A tryptophan on one of the target's helices offered a broad aromatic face to any passing side chain. The target was a transcription activator from Legionella, possibly just one domain of it, and the binder was a helical miniprotein of 66 residues.

Target sequence: MMPATPKLQTVNEFHIVGLSVRTDNANEFNPFTAKLPALWQQLHQQAWVKPTHAGIYGVYSDYESDVNGAYTVTAGVALSDNPSPDPSLAMITVPQGSYLVFTSQGMMPQAIIHAWQSVWAYFAANPGHRRTYRVDFEHYSGPLECAVYIGIHDA

Starting binder: NKKTLKEQAEEVKKEIEELEKEMEEELEEAGNDEEEIWNIHSFYISRLTSLMMKLFFLEEEIKANQ

This is the structural model for those sequences.
Amino acid sequence: MMPATPKLQTVNEFHIVGLSVRTDNANEFNPFTAKLPALWQQLHQQAWVKPTHAGIYGVYSDYESDVNGAYTVTAGVALSDNPSPDPSLAMITVPQGSYLVFTSQGMMPQAIIHAWQSVWAYFAANPGHRRTYRVDFEHYSGPLECAVYIGIHDA
Amino acid sequence: NKKTLKEQAEEVKKEIEELEKEMEEELEEAGNDEEEIWNIHSFYISRLTSLMMKLFFLEEEIKANQ
């Protein structure tokens, strides 16, 4: 056993401003219907986004059900980092709550993929843990550092 | 003619390998151009993550059927 155990963390409410798309996994598995690649490219072209991965969020919200249903992804930055956003931008609230935090270090894309693989492995091994499916998010805190936050119910 | 779970997993592995190869070729061409590197990563991260998720759950289903 070598992977780090995820840390339980309380996250205070905050807001993300950015670009948003509605999708599902069937769309994302197919290169001709996938929407997320264009979303992320469009984000990195925005004047208010720095050219490093620092301070970037990918927020999964508005789940129809669970990972098998539709969901919304908002790619953006904290409102504190873009405090007078263009009114055409999407805004999403990350709710206050309990999150399991899966950190990863290294070069992209491998670091973020490893974080997600840790999420999938953890919940497969711990079926009694209950994801809320309210909001989950990726946080890119630097060019070689990221984390995935998975919302869970309190015990 | 239905594909088995193992055949589906193998196809996903091949798709991942091809995407990784495409990404590496683009990164080689980009060299030290930081803006182009970010553009390349922005495109490939979500594609690779989605396929890695699909593979993970196919492999879990295969294990459950053993």
């Amino acid at each position: 056993m070598m992977p780090a155990t995820p840390k339980l963390q309380t996250v205070n409410e905050f807001h993300i401003v950015g670009l948003s798309v509605r999708t599902d996994n069937a769309n994302e598995f197919n290169p001709f219907t996938a929407k997320l690649p264009a979303l992320w490219q469009q984000l990195h072209q925005q004047a208010w986004v720095k050219p490093t991965h620092a301070g970037i969020y990918g927020v999964y919200s508005d789940y129809e059900s669970d990972v098998n249903g539709a969901y919304t992804v908002t790619a953006g930055v904290a409102l504190s980092d873009n405090p007078s956003p263009d009114p055409s931008l999407a805004m999403i609230t990350v709710p206050q709550g309990s999150y399991l935090v899966f950190t990863s270090q290294g070069m992209m894309p491998q670091a973020i993929i490893h974080a997600w693989q840790s999420v999938w492995a953890y919940f497969a091994a711990n079926p009694g843990h209950r994801r809320t499916y309210r909001v989950d998010f990726e946080h890119y805190s630097g060019p070689l550092e990221c984390a995935v936050y998975i919302g869970i119910h309190d015990a | 003619n239905k594909k088995t779970l193992k055949e589906q997993a193998e196809e996903v592995k091949k798709e991942i390998e091809e995407l990784e190869k495409e990404m590496e070729e683009e990164l080689e061409e980009a060299g030290n151009d930081e803006e182009e590197i970010w553009n390349i990563h922005s495109f490939y991260i979500s594609r690779l993550t989605s396929l890695m998720m699909k593979l993970f759950f196919l492999e879990e289903e295969i294990k459950a059927n053993q």

That tryptophan was Trp120, and the binder's second helix ran past it, supplying nearly all the contacts. Every structure and outcome here was computed from a predicted interface, not measured.

The first design combined F43I, R47L, F56H and F57E. Phe43 had touched the target's Pro37 and Gln41, Arg47 its Pro31 and Pro37, and both Phe56 and Phe57 its Trp120. In terms of binding, the set presumably made the binder far inferior to the running best. Ile43 lost the target's Pro37, Leu47 its Pro31 and Glu57 its Trp120, while His56 held only Trp120. Stripping nonpolar cover from that ring may have been costly.

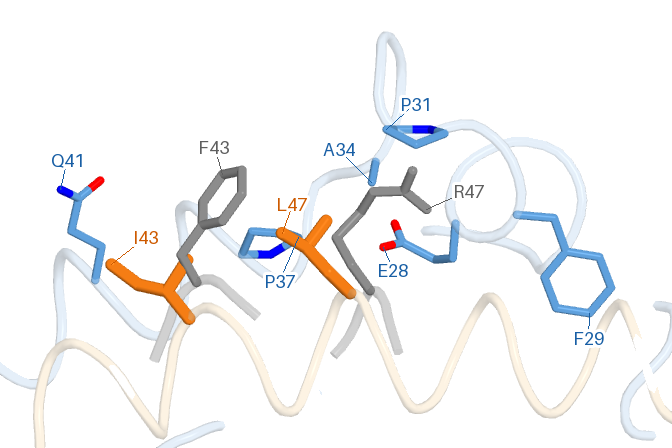
R47L and F43I near the target's Pro31, Pro37 and Gln41, with old side chains gray, new ones orange and target residues blue. Dashes in these pictures mark polar contacts in a single prediction; the text follows the consensus of the predictions, so the two can differ.

M23F and F43V replaced a first-helix methionine on the target's Pro109 and the ring against its Pro37 and Gln41. Predicted recognition was much poorer than in the running best. The binder could not be placed reliably, so contacts offered no explanation.

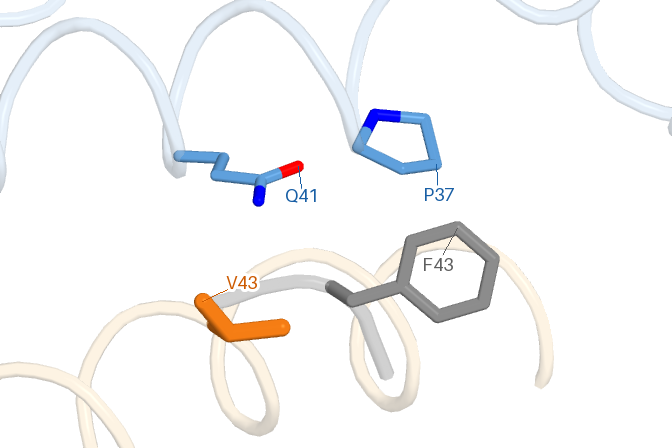
F43V beside the target's Pro37 and Gln41.

R47A and K54L removed two positive charges, the arginine by the target's Pro31 and Pro37 and the lysine on its Phe29. The running best was expected to remain by far the better binder. No dependable pose emerged. Long basic side chains can lie along rings, and that packing may have been missed.

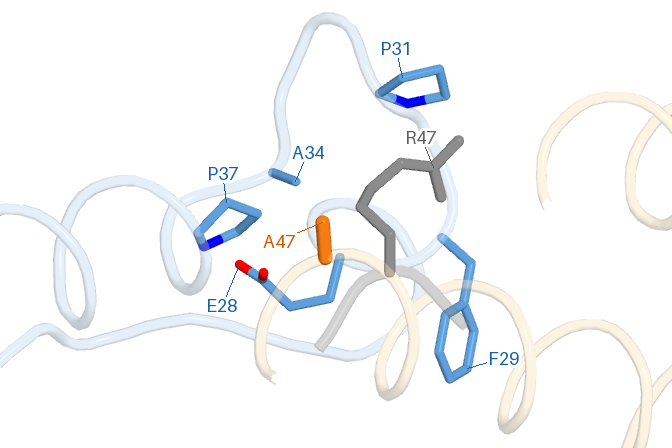
R47A with the target's Glu28, Pro31 and Pro37.

Next came W38Q, S46D, M53W and F56V. Trp38 had met the target's His53 and Ser46 its Leu36, while Met53 and Phe56 shared its Trp120. The modelled binder was far inferior to the running best. Its position was uncertain, leaving the cause unresolved.

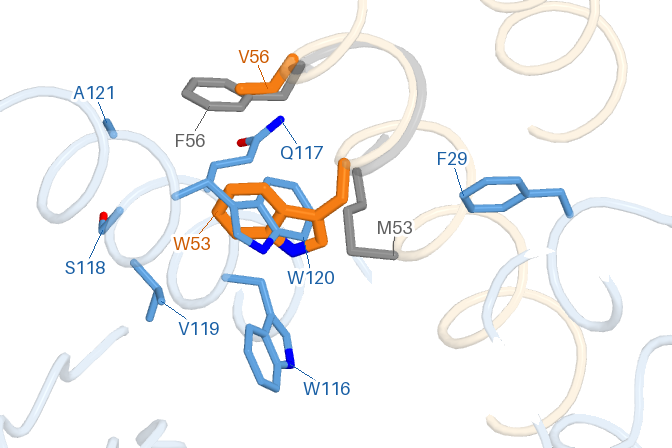
M53W and F56V near the target's Phe29 and Trp120, with the variant overlaid on the earlier pose.

S42A and M52N altered a serine that hydrogen-bonded to the target's His44 and a methionine against its Ile113 and Trp120. Predicted recognition improved, and this design became the running best. Ala42 gave up the bond but still rested on the target's Trp40 and Gln41. Asn52 kept the methionine's neighbors and bonded to the target's Gln117. Alanine's preference for helices or the new amide pairing could have helped.

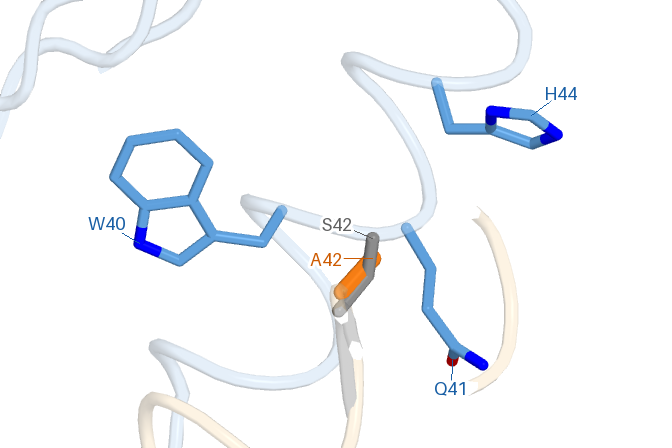
S42A among the target's Trp40, Gln41 and His44.

N39S, A42S, S50A and N52Y followed. Asn39 had grazed the target's Gln41 and His44, Ala42 had touched its Trp40 and Gln41, Ser50 its Glu28, and Asn52 its Gln117. The running best was predicted to be roughly matched, and it stayed. Ser42 regained the bond to the target's His44 as Tyr52 lost the one to its Gln117, possibly an even trade.

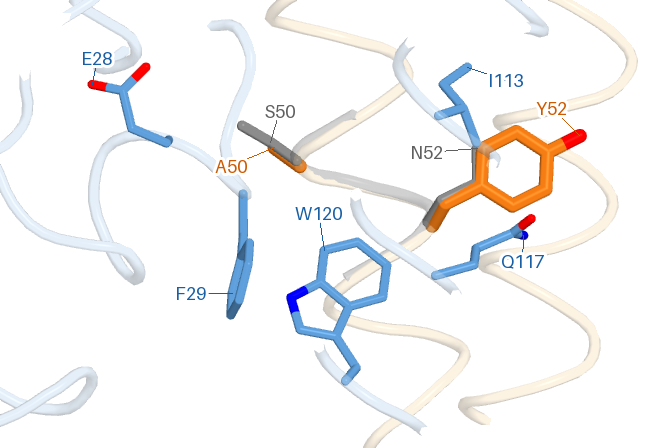
N52Y and S50A with the target's Glu28, Ile113, Gln117 and Trp120.

Another design carried I45A, S46T, L48F and N52E. Ile45 and Leu48 had shared the target's Pro109, Ser46 had met its Leu36, and Asn52 its Gln117. These substitutions presumably left the binder inferior to the running best. Glu52 preserved the hydrogen bond and Thr46 and Phe48 gained neighbors, but Ala45 no longer reached the target's Met108. Its methyl group may have left a gap.

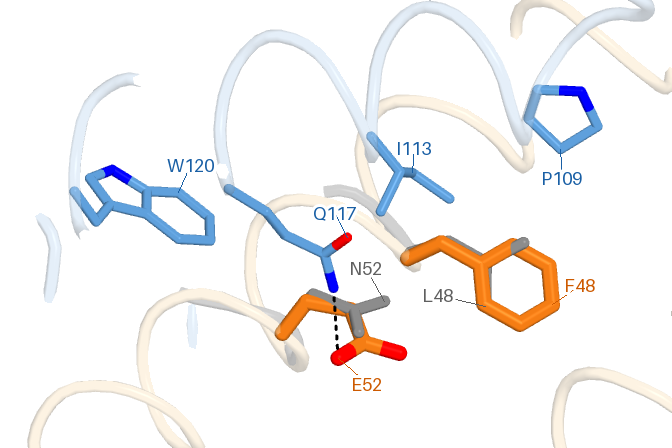
N52E and L48F by the target's Pro109, Ile113 and Gln117.

E35Q, W38L, F43E and M53F changed a glutamate with no regular partner, the tryptophan bonded to the target's His44, the ring on its Pro37 and the methionine on its Trp120. Computed recognition was about equal to that of the running best. Glu43 made only glancing contact, but Gln35 bonded to the backbone of the target's His44, Leu38 stayed against its His53, and Phe53 touched its Phe29 and Trp120. Gains perhaps offset losses.

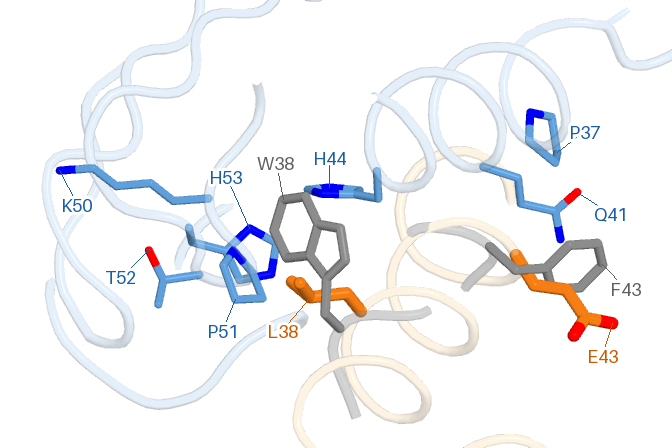
W38L and F43E with the target's Pro37, Gln41, His44 and His53.

In the design with N39S, I45Q, S50A and F57I, the old residues had brushed the target's Gln41 and touched its Met108, Glu28 and Trp120, respectively. It was expected to bind about as well as the running best. Gln45 hydrogen-bonded to the target's Tyr140 and Ile57 shifted to its Phe29, so both apparently found other partners.

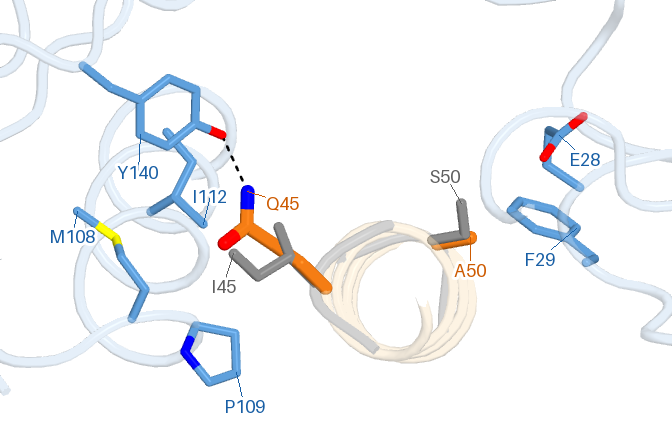
I45Q and S50A with the target's Glu28, Pro109, Ile112 and Tyr140.

H41I, F43Y, I45V and F56W came next. His41 had skimmed the target's His53 and Met108, Phe43 had lain on its Pro37 and Gln41, Ile45 on its Met108 and Pro109, and Phe56 on its Trp120 and Ala121. The binder was presumably superior, and it became the running best. Tyr43 and Val45 kept those partners, Trp56 also reached the target's Ala124, and Ile41 made no lasting contact. The binder's unchanged Asn39 now hydrogen-bonded to the target's Gln41. A subtle reseating of the helix may have helped, though no substitution could be credited alone.

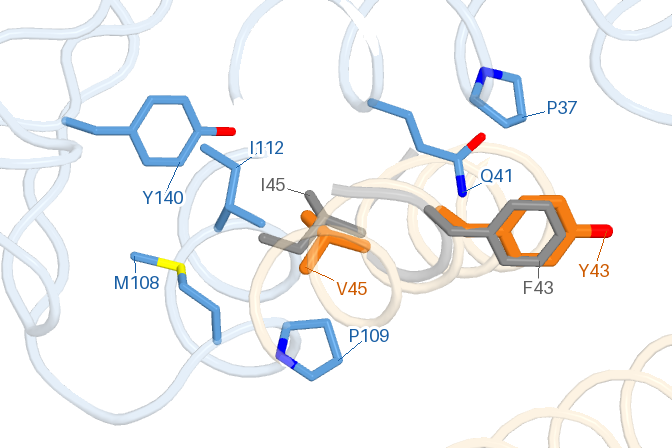
I45V and F43Y against the target's Pro37, Gln41, Met108 and Pro109.

S46D and T49V replaced a serine on the target's Pro37 and a threonine loosely facing its Ile113 and Trp116. Predicted recognition was poorer than in the running best. Asp46 bonded to the target's Trp40 and Val49 packed more closely, but the binder's Arg47 lost its bond to the backbone of the target's Glu28. Burying a charge in nonpolar surroundings probably cost more than the new bond repaid.

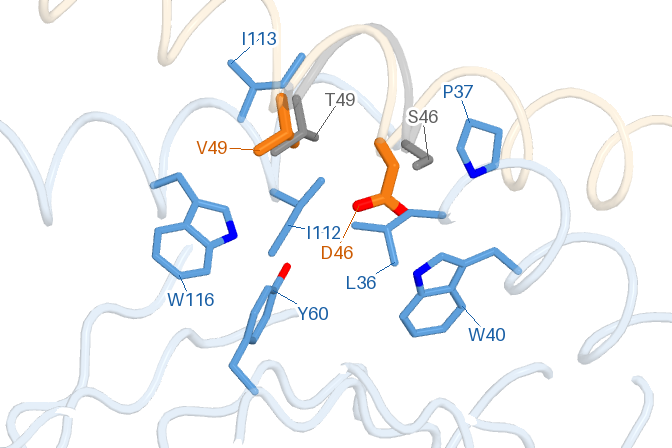
S46D and T49V near the target's Leu36, Trp40, Ile113 and Trp116.

W38S, A42N, Y43M and T49F changed the residues on the target's His44 and His53, on its Trp40, on its Pro37, and near its Trp116, respectively. The running best was expected to bind far better. Asn42 bonded to the target's His44 and Phe49 met its Trp116 and Trp120, but Ser38 and Met43 lost steady contact, and the binder's Asn39 released the target's Gln41. That end of the helix had probably loosened.

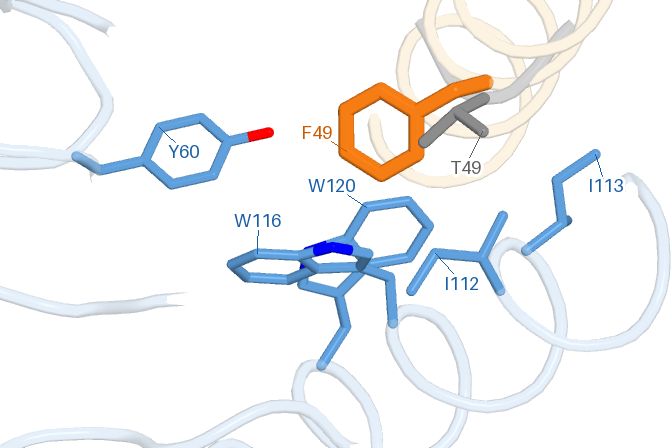
T49F beside the target's Trp116 and Trp120.

S46A and W56F trimmed the serine on the target's Pro37 and the tryptophan spanning its Trp120, Ala121 and Ala124. The modelled binder was about on par with the running best. Ala46 picked up the target's Leu36, and Phe56 lost only its Ala124, suggesting that the smaller ring sufficed.

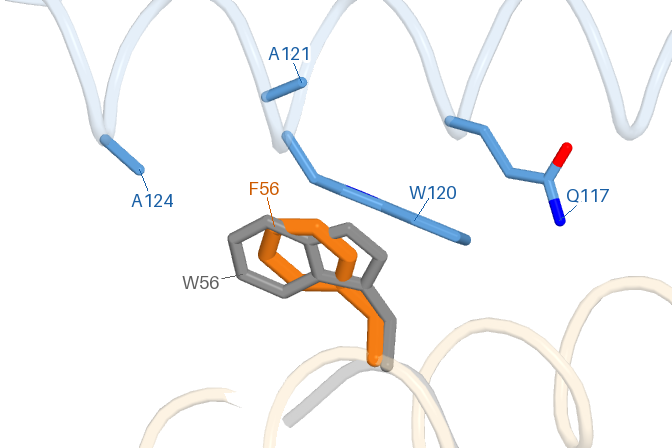
W56F with the target's Trp120, Ala121 and Ala124.

W38F and S46A paired a change to the ring on the target's His44 and His53 with the same serine substitution. Predicted recognition roughly equalled that of the running best. Phe38 kept the target's His53 and Ala46 again reached its Leu36, so the serine hydroxyl looked dispensable.

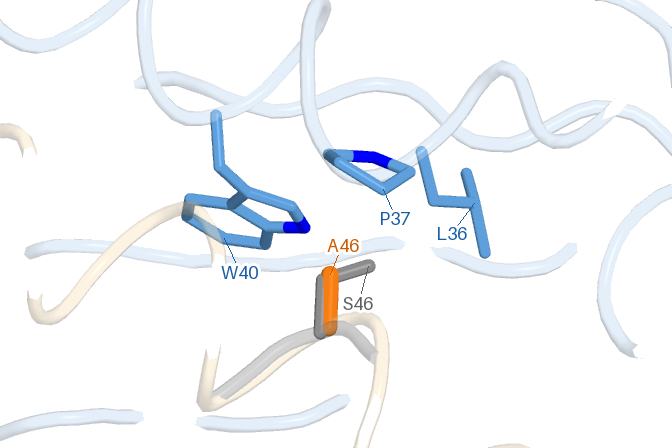
S46A by the target's Leu36, Pro37 and Trp40.

Then came L48K, L51Q, M53L and F57D. Leu48 had touched the target's Pro109, Leu51 had grazed its Phe29, and Met53 and Phe57 had pressed on its Trp120. The running best was predicted to remain much the better binder. The variant found no trustworthy pose, plausibly because charges had replaced nonpolar contacts.

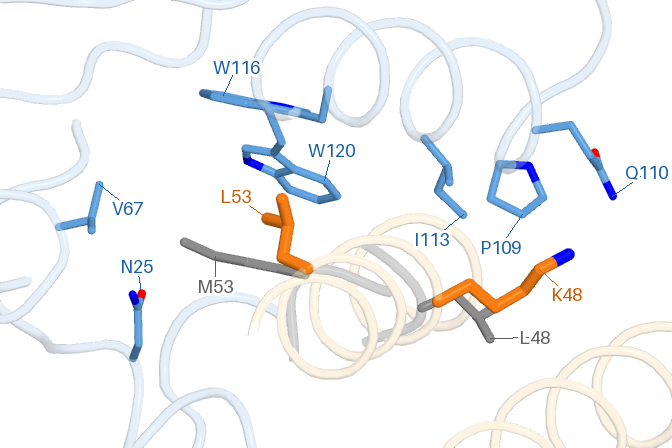
M53L and L48K near the target's Pro109 and Trp120, with the variant overlaid on the earlier pose.

S50K and W56F altered the serine against the target's Glu28 and the tryptophan on its Trp120. They presumably left binding level with the running best. Lys50 hydrogen-bonded to the target's Asn25 and Tyr71, and Phe56 held its Trp120. The binder's Arg47 lost its bond to the target's backbone, perhaps cancelling any gain.

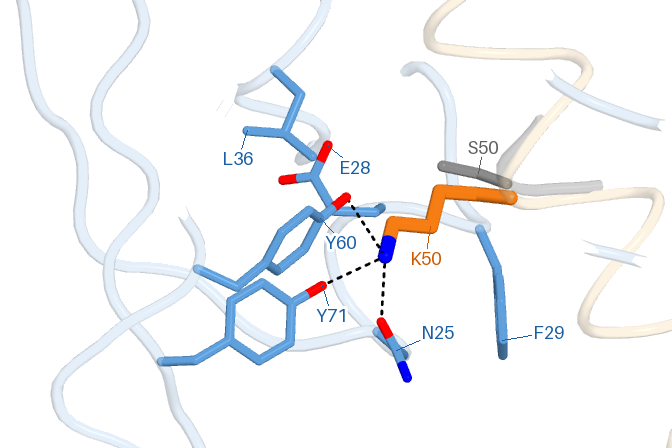
S50K among the target's Asn25, Glu28, Phe29 and Tyr71.

E35H, A42L, Y43F and W56H replaced residues that brushed the target's Lys50 and touched its Trp40, Pro37 and Trp120, respectively. Computed recognition was poorer than in the running best. His35 and Leu42 reached the target's His44, and Phe43 kept the tyrosine's partners. His56 lost the target's Ala121 and Ala124, and the binder's Phe57 left Trp120, so thinner cover there was a likely cause.

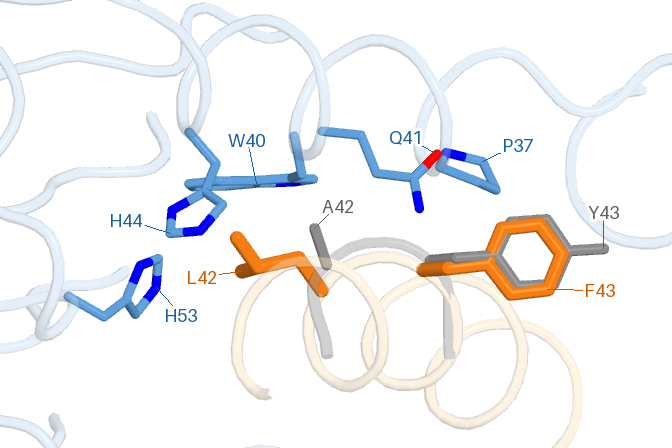
A42L and Y43F with the target's Pro37, Trp40, Gln41 and His44.

W38F, Y43G, R47Q and M53L changed the ring on the target's His53, the tyrosine on its Gln41, the arginine bonded to its Glu28 backbone and the methionine spanning its Asn25, Val67 and Trp120. The running best was expected to bind far better. Phe38 kept its partners and Leu53 still met Trp120, but Gly43 hardly made contact, and neither Gln47 nor Asn39 held the earlier hydrogen bonds. Glycine may also have destabilized the helix.

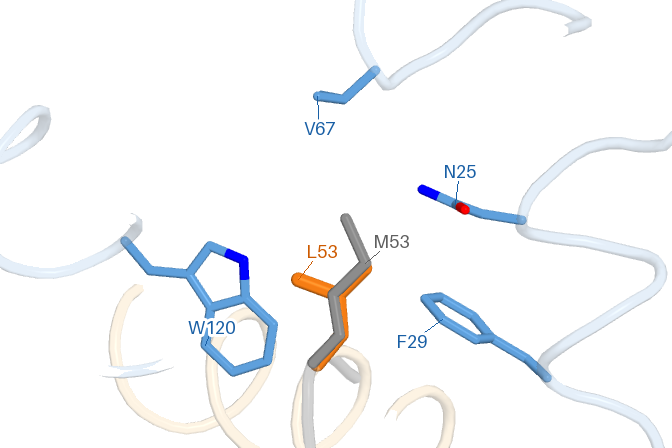
M53L near the target's Asn25, Phe29, Val67 and Trp120.

The best design overall carried H41I, S42A, F43Y, I45V, M52N and F56W. It had a confidently modelled interface and was predicted to bind far better than the starting binder.

Final binder: NKKTLKEQAEEVKKEIEELEKEMEEELEEAGNDEEEIWNIIAYYVSRLTSLNMKLWFLEEEIKANQ

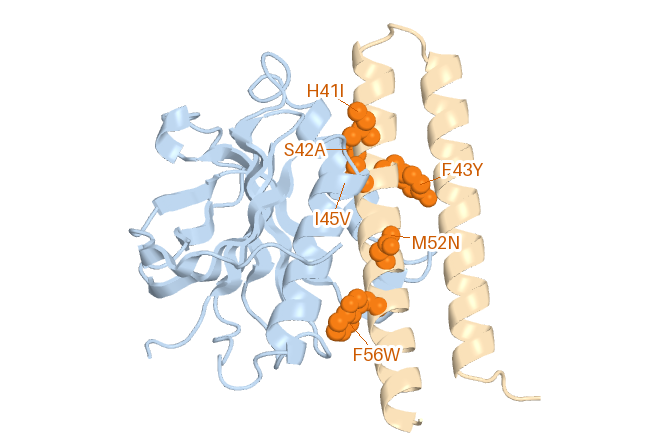
The final complex, with the target pale blue, the binder pale orange and side chains that differ from the start as orange spheres.

Substitutions always came in groups, so lessons about single positions remained inferences. The predictions favored nonpolar cover for the target's Trp120, with Trp or Phe at binder position 56, Met or Phe at 53, and Phe or Ile at 57. They favored Arg47 reaching the target's Glu28 backbone and prolines, since every design without it fared far worse. Around the target's Gln41, they preferred Tyr or Phe at 43, though Glu was once tolerated, with Asn at 39 and a small Ala or Ser at 42. A bulky nonpolar residue at 38 suited the target's His53, and Val or Ile at 45 with Leu at 48 suited its Met108 and Pro109 patch. Position 46 did best small and uncharged, and 49 as Thr, while 50 and 52 allowed more variety. The predictions argued against Asp at 46, Lys at 48, Leu at 53, His or Val at 56 and acids at 57, and an extra hydrogen bond was no guarantee of better modelled binding.